# Editing an antibody Fv against an Erythrobacteraceae transcriptional regulator

The target is a transcriptional regulator from Erythrobacteraceae, or possibly one domain of it: MDVRTRLATNMKALRKARGWSQEALADEAGLDRTYVSGIERKVKNPTITVIERIAVALGCPLGELLD

The starting Fv, with heavy (H:) and light (L:) chains each numbered sequentially: VH: EVQLQQSGPELVKPGASVKMSCKASGYTLTFQPMHWVKQKPGQGLEWIGFIRPIVDLTKYNEKFKGKATLTSDKSSSTAYMELSSLTSKDSAVYYCARGSGYEIYLDYWGQGTTLTVSS VL: DVLMTQTPLSLPVSLGDQASISCRSSQSLVDSEGYNNLEWYLQKPGQSPKLLIYKASNRASGVPDRFSGSGSGTDFTLKISRVEAEDLGVYYCFQRLISPRTFGGGTKLEIK

Folding the sequences together gives this model.
């Protein structure tokens, strides 16, 4: 499974487990909702710093997002 | 136990700036955001913005851009808010409040800092 | 900005009464997952606000079950089944779906 698929799958699972919408995650990570949607649809290739902001917002290590 | 200790009351002249502090104890000011809220007597609550210190991310209510500046010092576990170009409309109690990491609601609040701007 | 209109502004009650507080938003608070992004906070006299309800109807930890939240979209209600002295103060609704996050104007629950 490629890294964009792992990120999309893991990010969606983690935010849904917290009861968060794409809007909520975007707001907490300082991103647009459409960018969060784009990551989940695998049409965005985010930078490592964007991934870090997502991980910090979710309160998880980068490995939980990327493994 | 989590505590947020805010700096003491401020009496300042119009046109000045003030920098107030919010010291976190019982946890490390890193991953969870610190929010700031304004309360004028009899007028309720206004959300100012938040800072996430570890990634240096700030987000502001548009009304407070240019008025408020949020910063932090992780080594002292302290969040700061600076208010500039003060007018009597800025006189209020200002709260810091921690965002819950899991539920993203404001779970712990400081005691408030009273700011009085008078000529 | 999303306008949050609370009614009534002041709600005088006797202890033991049922109380009902309304919050209306100028835009829907339903997100892409179907959750209502509406919270209720209580500020007791001389204290900082404290969370009561999140996602319109979920009680925060330690909040008695006499508090219940309901509603969806733009219309929300907080009910207190039997008011106790510790429930007195100002109640605020709060939304965080649409930037900037906004509070309602508050409803003061006070003794008749």
């Amino acid at each position: 499974m490629d890294v964009r698929t792992r990120l999309a799958t893991n990010m969606k699972a983690l935010r849904k487990a917290r009861g968060w919408s794409q809007e909520a995650l975007a707001d907490e990570a300082g991103l647009d909702r459409t960018y969060v949607s784009g990551i989940e649809r695998k049409v965005k290739n985010p930078t490592i710093t964007v991934i870090e902001r997502i991980a910090v917002a979710l309160g998880c290590p980068l490995g939980e997002l990327l493994d | 136990e989590v505590q947020l200790q805010q700096s003491g009351p401020e009496l300042v002249k119009p046109g000045a700036s003030v920098k107030m502090s919010c010291k976190a104890s019982g946890y490390t000011l890193t991953f969870q955001p610190m929010h700031w809220v304004k309360q004028k007597p009899g007028q309720g609550l206004e959300w100012i913005g938040f800072i996430r210190p570890i990634v240096d991310l700030t987000k502001y209510n548009e009304k407070f851009k240019g008025k408020a500046t949020l910063t932090s010092d992780k080594s002292s576990s302290t969040a700061y808010m600076e208010l500039s170009s003060l007018t009597s409309k800025d006189s209020a109690v200002y709260y810091c409040a921690r965002g819950s990491g899991y539920e993203i609601y404001l779970d712990y609040w400081g005691q408030g800092t009273t700011l009085t701007v008078s000529s | 900005d999303v306008l949050m209109t609370q009614t009534p502004l002041s709600l005088p009650v006797s202890l033991g009464d049922q109380a009902s507080i309304s919050c209306r938003s100028s835009q829907s608070l339903v997100d892409s997952e179907g959750y209502n992004n509406l919270e209720w906070y209580l500020q007791k006299p001389g204290q900082s606000p404290k969370l009561l309800i999140y996602k319109a109807s979920n009680r925060a930890s330690g909040v008695p079950d006499r508090f219940s939240g309901s509603g969806s979209g733009t219309d929300f209600t907080l009910k207190i089944s039997r008011v106790e002295a510790e429930d007195l103060g100002v109640y605020y609704c709060f939304q965080r779906l649409i930037s900037p996050r906004t509070f309602g104007g508050g409803t003061k629950l006070e003794i008749k």

Nothing here is measured; all structures and effects on binding are computed predictions.

## 1. L:R101E

Engineered into the starting design, the first parent, L:R101E is predicted to loosen binding greatly. In CDR-L3, L:Arg101 forms salt bridges with target Asp27 and Glu28, whereas the glutamate design cannot be placed reliably on the target. Reversing the charge probably turns attraction to this acidic patch into repulsion. The arginine stays.

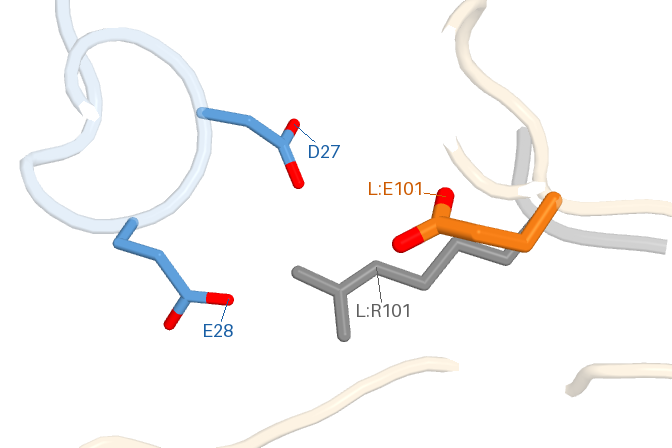
L:R101E beside target Asp27 and Glu28, with the old side chain gray, the new one orange and target residues blue. Only one of the repeated predictions is pictured each time, with dashes for its possible hydrogen bonds; some don't hold up in repeat predictions, and the text doesn't count them.

## 2. H:I104R

Against the target, the H:I104R form is expected to perform on a par with the parent. H:Ile104, in CDR-H3, rests against target Trp20 and Glu28. Arginine keeps those contacts, reaches Ala24 and adds salt bridges to Asp27 and Glu28. The cost of desolvating and ordering a long, charged side chain may cancel the gain. The edit is not carried forward.

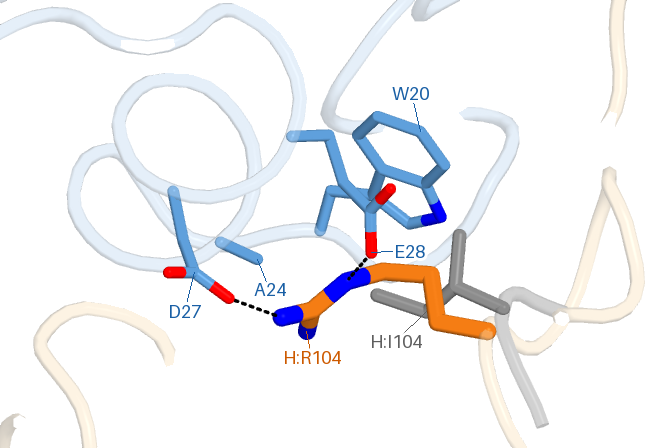
H:I104R with target Trp20, Ala24, Asp27 and Glu28.

## 3. H:F50Y

Relative to the parent, H:F50Y is predicted to leave affinity essentially unchanged. The ring of H:Phe50 in CDR-H2 lies against target Glu28; tyrosine instead hydrogen-bonds to the backbone of Asp27 and Glu28. This may be an even trade, since polar groups give up water to pair with each other. Phenylalanine is retained.

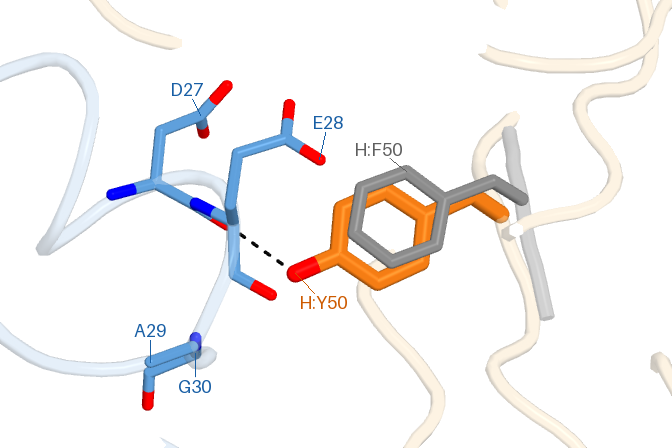
H:F50Y near target Asp27, Glu28, Ala29 and Gly30.

## 4. L:D31Q

If L:D31Q is introduced, binding is expected to weaken sharply. L:Asp31 of CDR-L1 sits against target Ser21 and hydrogen-bonds to it. Glutamine is longer and neutral, and may be unable to reproduce that close fit, although the modelled complex is too uncertain to show its contacts. The parent stands.

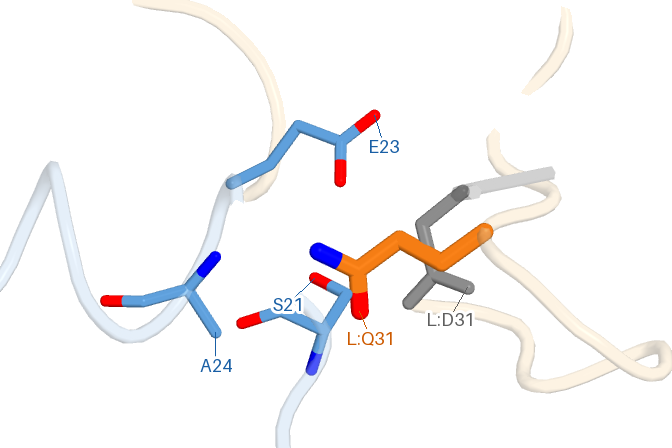
L:D31Q overlaid on the parent's pose, with target Ser21, Glu23 and Ala24.

## 5. L:Y35R

Built into the parent, L:Y35R greatly weakens predicted binding. L:Tyr35, in CDR-L1, lies against Gly19 in a target loop, and the arginine design has no well-defined binding position. Glycine leaves the backbone accessible, which may suit a flat ring better than a flexible cation, particularly near target Arg15, Lys16 and Arg18. Tyrosine stays.

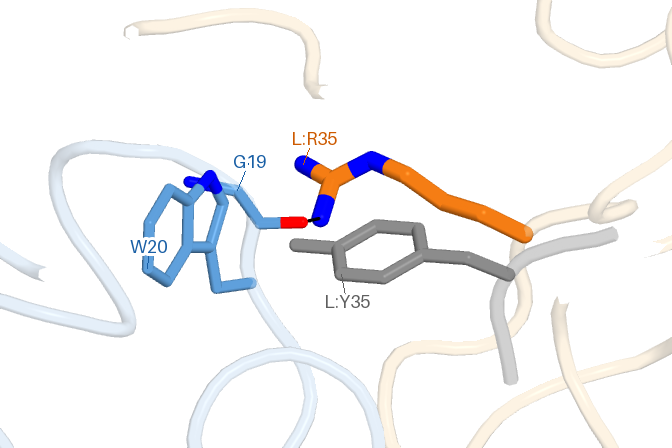
L:Y35R beside target Gly19 and Trp20.

## 6. H:L57I

The H:L57I form is predicted to bind less well than the parent. H:Leu57 of CDR-H2 covers the small target residues Ala29 and Gly30; with isoleucine, the arrangement of the complex becomes uncertain. Isoleucine has the same volume but branches nearer the backbone, so shape is the likely difficulty. The edit is dropped.

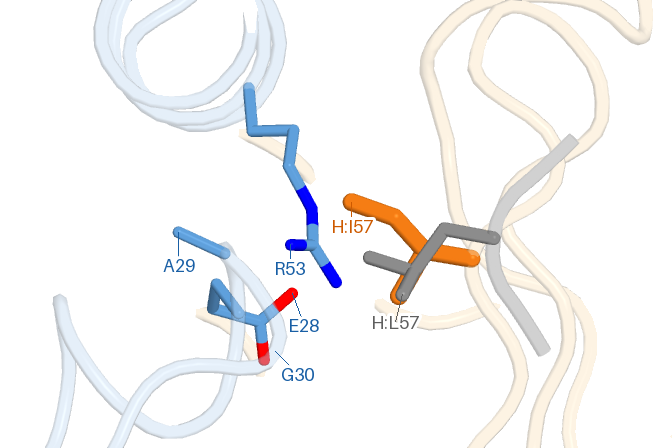
H:L57I with target Glu28, Ala29, Gly30 and Arg53.

## 7. H:R52Y

Compared with the parent, H:R52Y is predicted to make a far poorer binder. From CDR-H2, H:Arg52 forms a salt bridge with target Glu28, hydrogen-bonds to its backbone and touches Ala57. The tyrosine design yields no dependable placement. A neutral ring cannot replace the charge pairing, which plausibly anchors this loop, and arginine is kept.

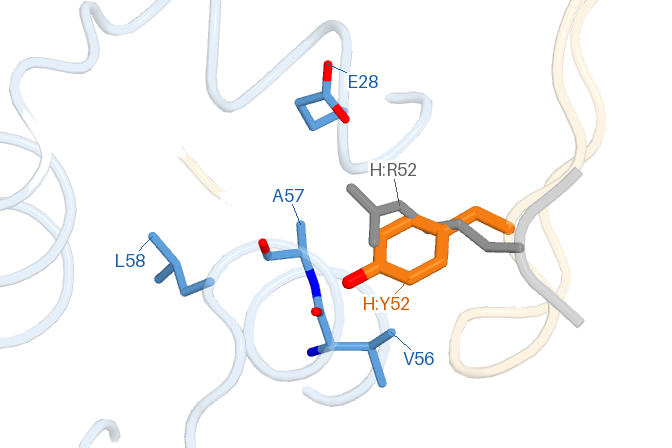
H:R52Y overlaid on the parent's pose, with target Glu28, Val56, Ala57 and Leu58.

## 8. H:I54L

If H:I54L is introduced, binding is expected to improve. At this CDR-H2 position, both isoleucine and leucine meet Val56 on a target helix, while H:Phe31 loses its own contact with Val56 after the edit. Leucine's branching may fit this hydrophobic surface more comfortably, but the contacts alone do not explain the gain. This design becomes the parent.

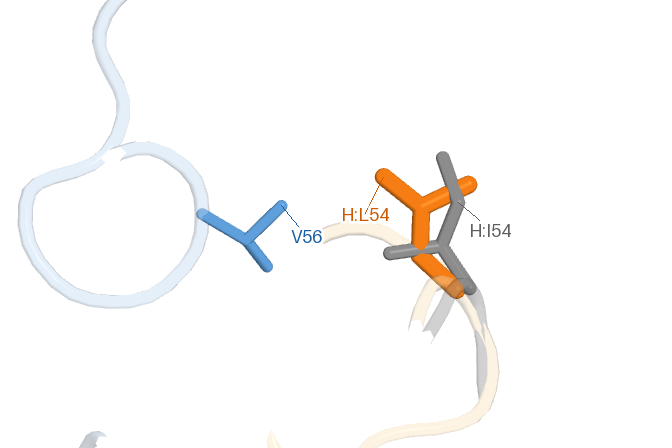
H:I54L beside target Val56.

## 9. L:S32T

Engineered into the new parent, L:S32T roughly preserves predicted binding. L:Ser32 in CDR-L1 hydrogen-bonds to target Glu23 through both its backbone and its side chain. Threonine retains the hydroxyl and these bonds, and adds some packing against Glu23, apparently to little effect. Serine remains.

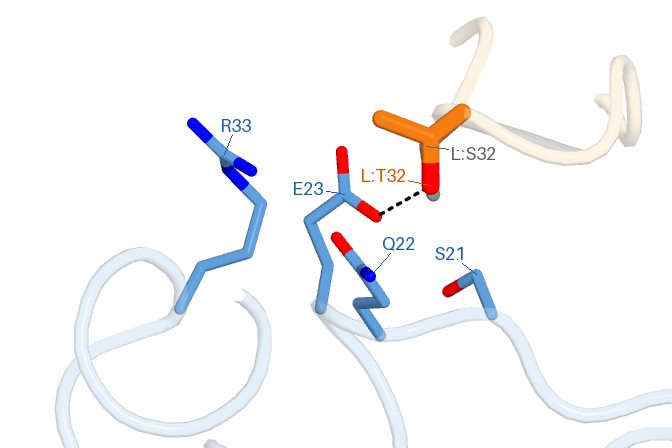
L:S32T with target Ser21, Gln22, Glu23 and Arg33.

## 10. H:G99A

Against the target, the H:G99A form is predicted to outperform the parent. Neither residue at this CDR-H3 position makes lasting contact with the target, but the interface shifts elsewhere. H:Phe31 and H:Tyr102 now reach target Gly59, and L:Arg96 gains a salt bridge to Glu28, while the backbone of H:Tyr102 loses its hydrogen bond to Trp20.

Alanine allows fewer backbone conformations than glycine, so it may settle the loop in a shape that positions its neighbors better. The edit is carried forward alongside H:I54L.

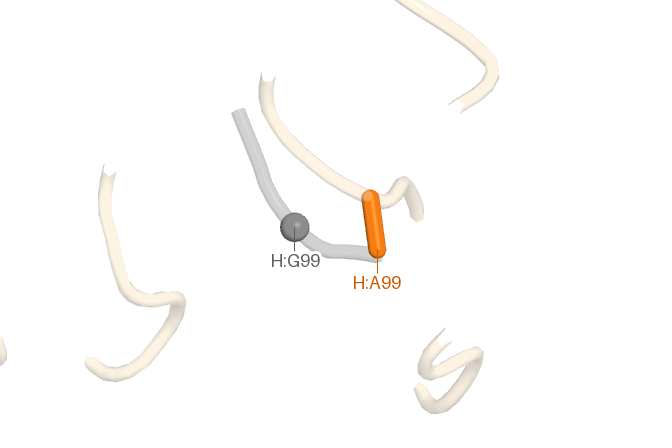
H:G99A, with no target residue close enough to draw.

## 11. L:D31G

Against this parent, L:D31G is predicted to give a much poorer binder. Glycine gives up the hydrogen bond and packing that L:Asp31 makes with target Ser21, and only grazes Glu23. Gains elsewhere do not compensate: H:Phe50 meets Asp27, H:Tyr102 recovers its bond to Trp20, and L:Tyr35 hydrogen-bonds to the Gly19 backbone. Together with L:D31Q, this suggests a need for aspartate's short polar side chain, which is kept.

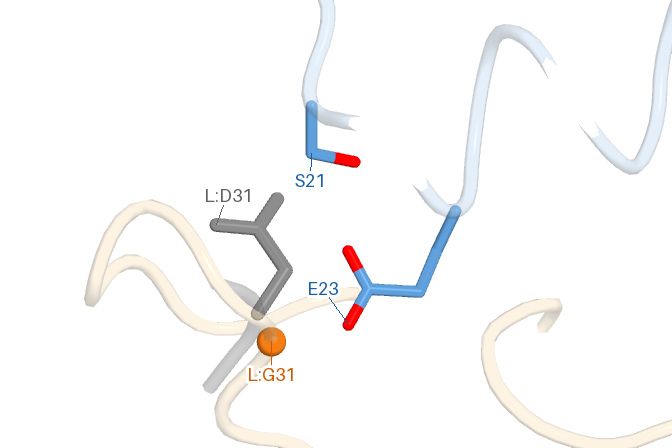
L:D31G near target Ser21 and Glu23.

## 12. L:S32D

If L:S32D is introduced, modelled binding weakens. Aspartate keeps serine's backbone hydrogen bond to target Glu23, lies against Ser21, Gln22 and Glu23, and bonds to the Gln22 backbone. However, it replaces the hydroxyl's bond to Glu23 with a nearby negative charge, and that repulsion probably outweighs the added contacts. Elsewhere, L:Tyr35 gains packing against target Gly19 and H:Phe31 leaves Gly59. The edit is set aside.

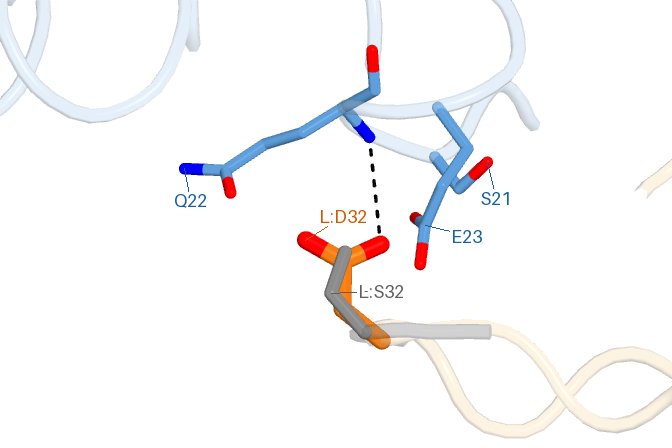
L:S32D with target Ser21, Gln22 and Glu23.

## 13. H:P33R

Placed in the parent, H:P33R is predicted to loosen binding severely. H:Pro33 of CDR-H1 only brushes target Glu28, whereas arginine presses against it and forms salt bridges with Asp27 and Glu28. H:Tyr102 also regains its bond to Trp20, but H:Phe50 and L:Arg101 both lose hold of Glu28. The new arginine seems to displace established partners, and removing proline may also unsettle the loop. Proline is retained.

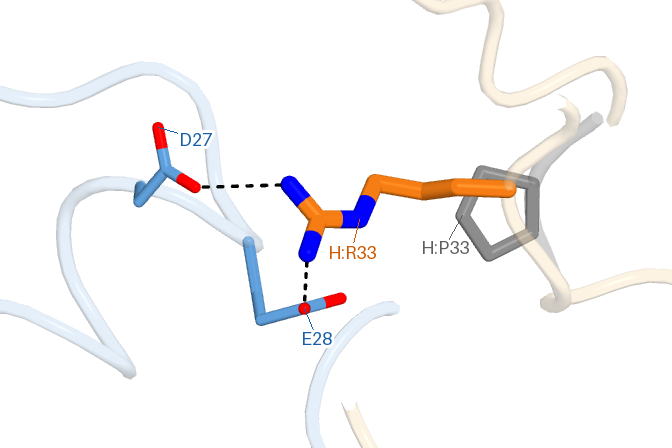
H:P33R beside target Asp27 and Glu28.

## 14. H:I104L

The H:I104L form is expected to perform worse than the parent. Leucine contacts target Trp20 and Glu28 just as isoleucine does, but L:Arg96 loses its salt bridge to Glu28 and H:Tyr102 leaves Gly59. In exchange, H:Lys59 packs against Asp27, L:Tyr35 meets Gly19, and H:Tyr102 bonds to Trp20.

The lost contacts are ones that arrive with H:G99A, so leucine may disturb that loop arrangement. Because arginine is tolerated here in the starting design, a strict need for isoleucine does not follow. The parent is unchanged.

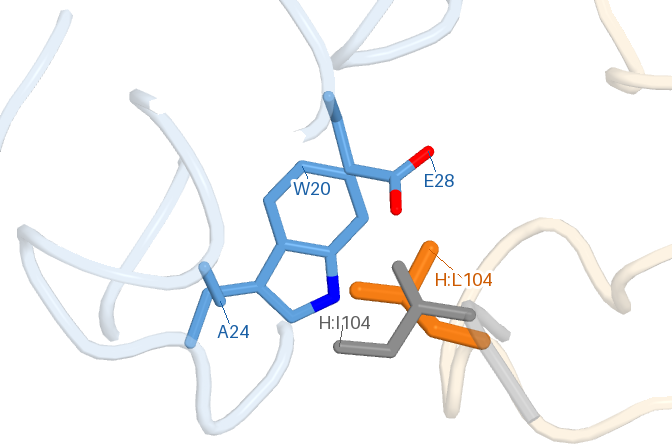
H:I104L with target Trp20, Ala24 and Glu28.

## 15. H:E103S

Relative to the parent, H:E103S is predicted to make a better binder. Neither glutamate nor serine at this CDR-H3 position touches the target consistently. Next door, however, H:Tyr102 recovers its backbone hydrogen bond to target Trp20 while keeping Gly59, and L:Asp31 gains contact with Glu23. Removing a negative charge may ease the approach to a largely acidic site, or the smaller side chain may let the loop seat better. This design becomes the parent.

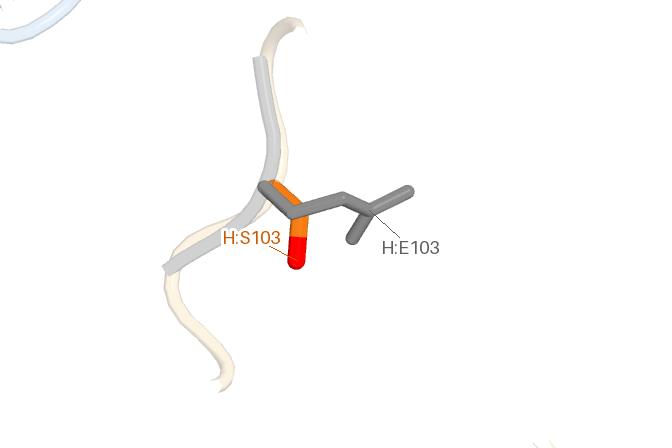
H:E103S, with no target residue near enough to show.

## 16. L:S32R

If L:S32R is introduced, binding is expected to stay about the same. Arginine loses serine's side-chain hydrogen bond to target Glu23 but keeps the backbone one, and lies along Glu23 and Arg33. The extra packing may be offset by repulsion from target Arg33. The hydroxyl thus appears dispensable, although serine stays in the parent.

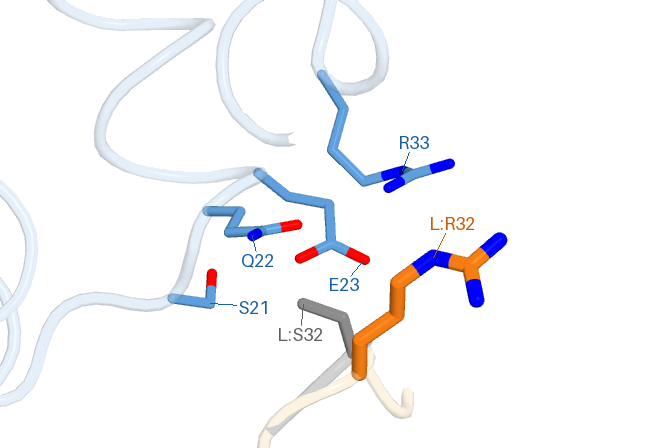
L:S32R with target Ser21, Gln22, Glu23 and Arg33.

## 17. H:S100A

Engineered into the parent, H:S100A leaves predicted binding much as it is. Neither side chain at this CDR-H3 position engages the target steadily. L:Arg96 picks up a salt bridge to target Asp27, but this brings no evident benefit, perhaps because H:Lys59 and L:Arg101 already pair with that carboxylate. The edit is not adopted.

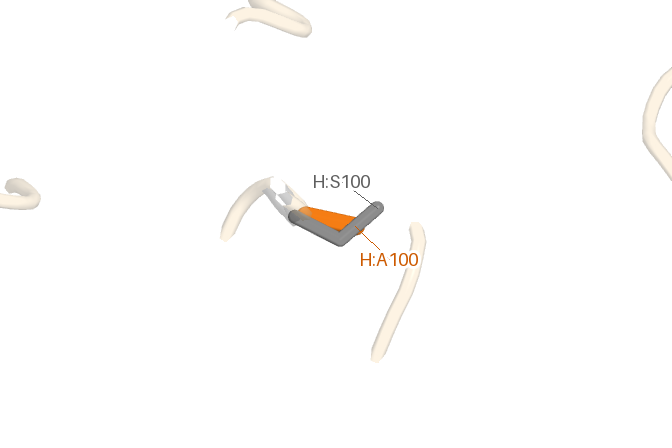
H:S100A, with no target residue within drawing range.

## What the target wants from a binder

The best design combines H:I54L, H:G99A and H:E103S. Its interface is modelled with confidence, and it is predicted to bind far better than the starting Fv.

Final sequence: VH: EVQLQQSGPELVKPGASVKMSCKASGYTLTFQPMHWVKQKPGQGLEWIGFIRPLVDLTKYNEKFKGKATLTSDKSSSTAYMELSSLTSKDSAVYYCARASGYSIYLDYWGQGTTLTVSS VL: DVLMTQTPLSLPVSLGDQASISCRSSQSLVDSEGYNNLEWYLQKPGQSPKLLIYKASNRASGVPDRFSGSGSGTDFTLKISRVEAEDLGVYYCFQRLISPRTFGGGTKLEIK

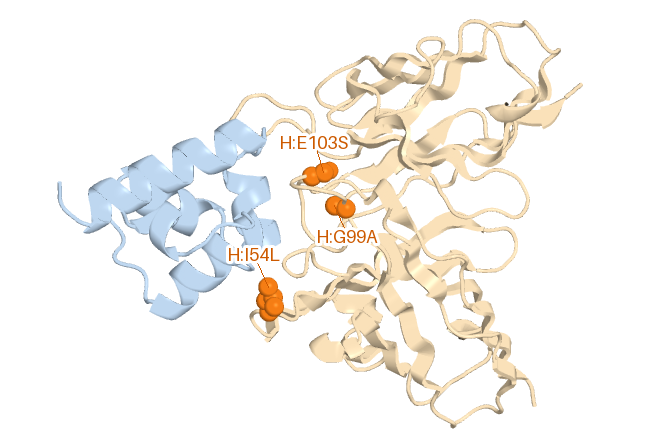
The final complex, with the target pale blue, the binder pale orange and the side chains from H:I54L, H:G99A and H:E103S as orange spheres.

The predictions favor well-placed positive charges around target Asp27 and Glu28, supplied by H:Arg52, H:Lys59, L:Arg96 and L:Arg101. The replacements tried at H:Arg52 and L:Arg101 are very costly. Further charge does not help, since arginine makes little difference at H:104 and is strongly unfavorable at H:33.

Around this patch, they favor hydrophobic side chains of particular shapes. H:Leu54 joins H:Phe31 and H:Val55 on target Val56, H:Leu57 covers Ala29 and Gly30, H:Phe50 meets Glu28, and H:Ile104 spans Trp20 and Glu28. Leucine is preferred to isoleucine at H:54 and H:57, and the reverse holds at H:104.

In CDR-L1, the preferred partner for target Ser21 is L:Asp31, even with Glu23 nearby, while L:Glu33, which no edit tests, pairs with Arg15 and Lys16. Position L:32 bonds to Glu23 through its backbone and accepts serine, threonine or arginine, but aspartate is best avoided. So is arginine at L:35, although the tyrosine there is not a steady contact in the final complex.

Finally, the predictions favor alanine at H:99 and serine at H:103. Neither holds the target directly, but both may help H:Tyr102 lie against Arg18 and Gly59 while its backbone bonds to Trp20. Against this target, refining side-chain shape and the residues behind the interface does more for predicted affinity than adding new charged side chains.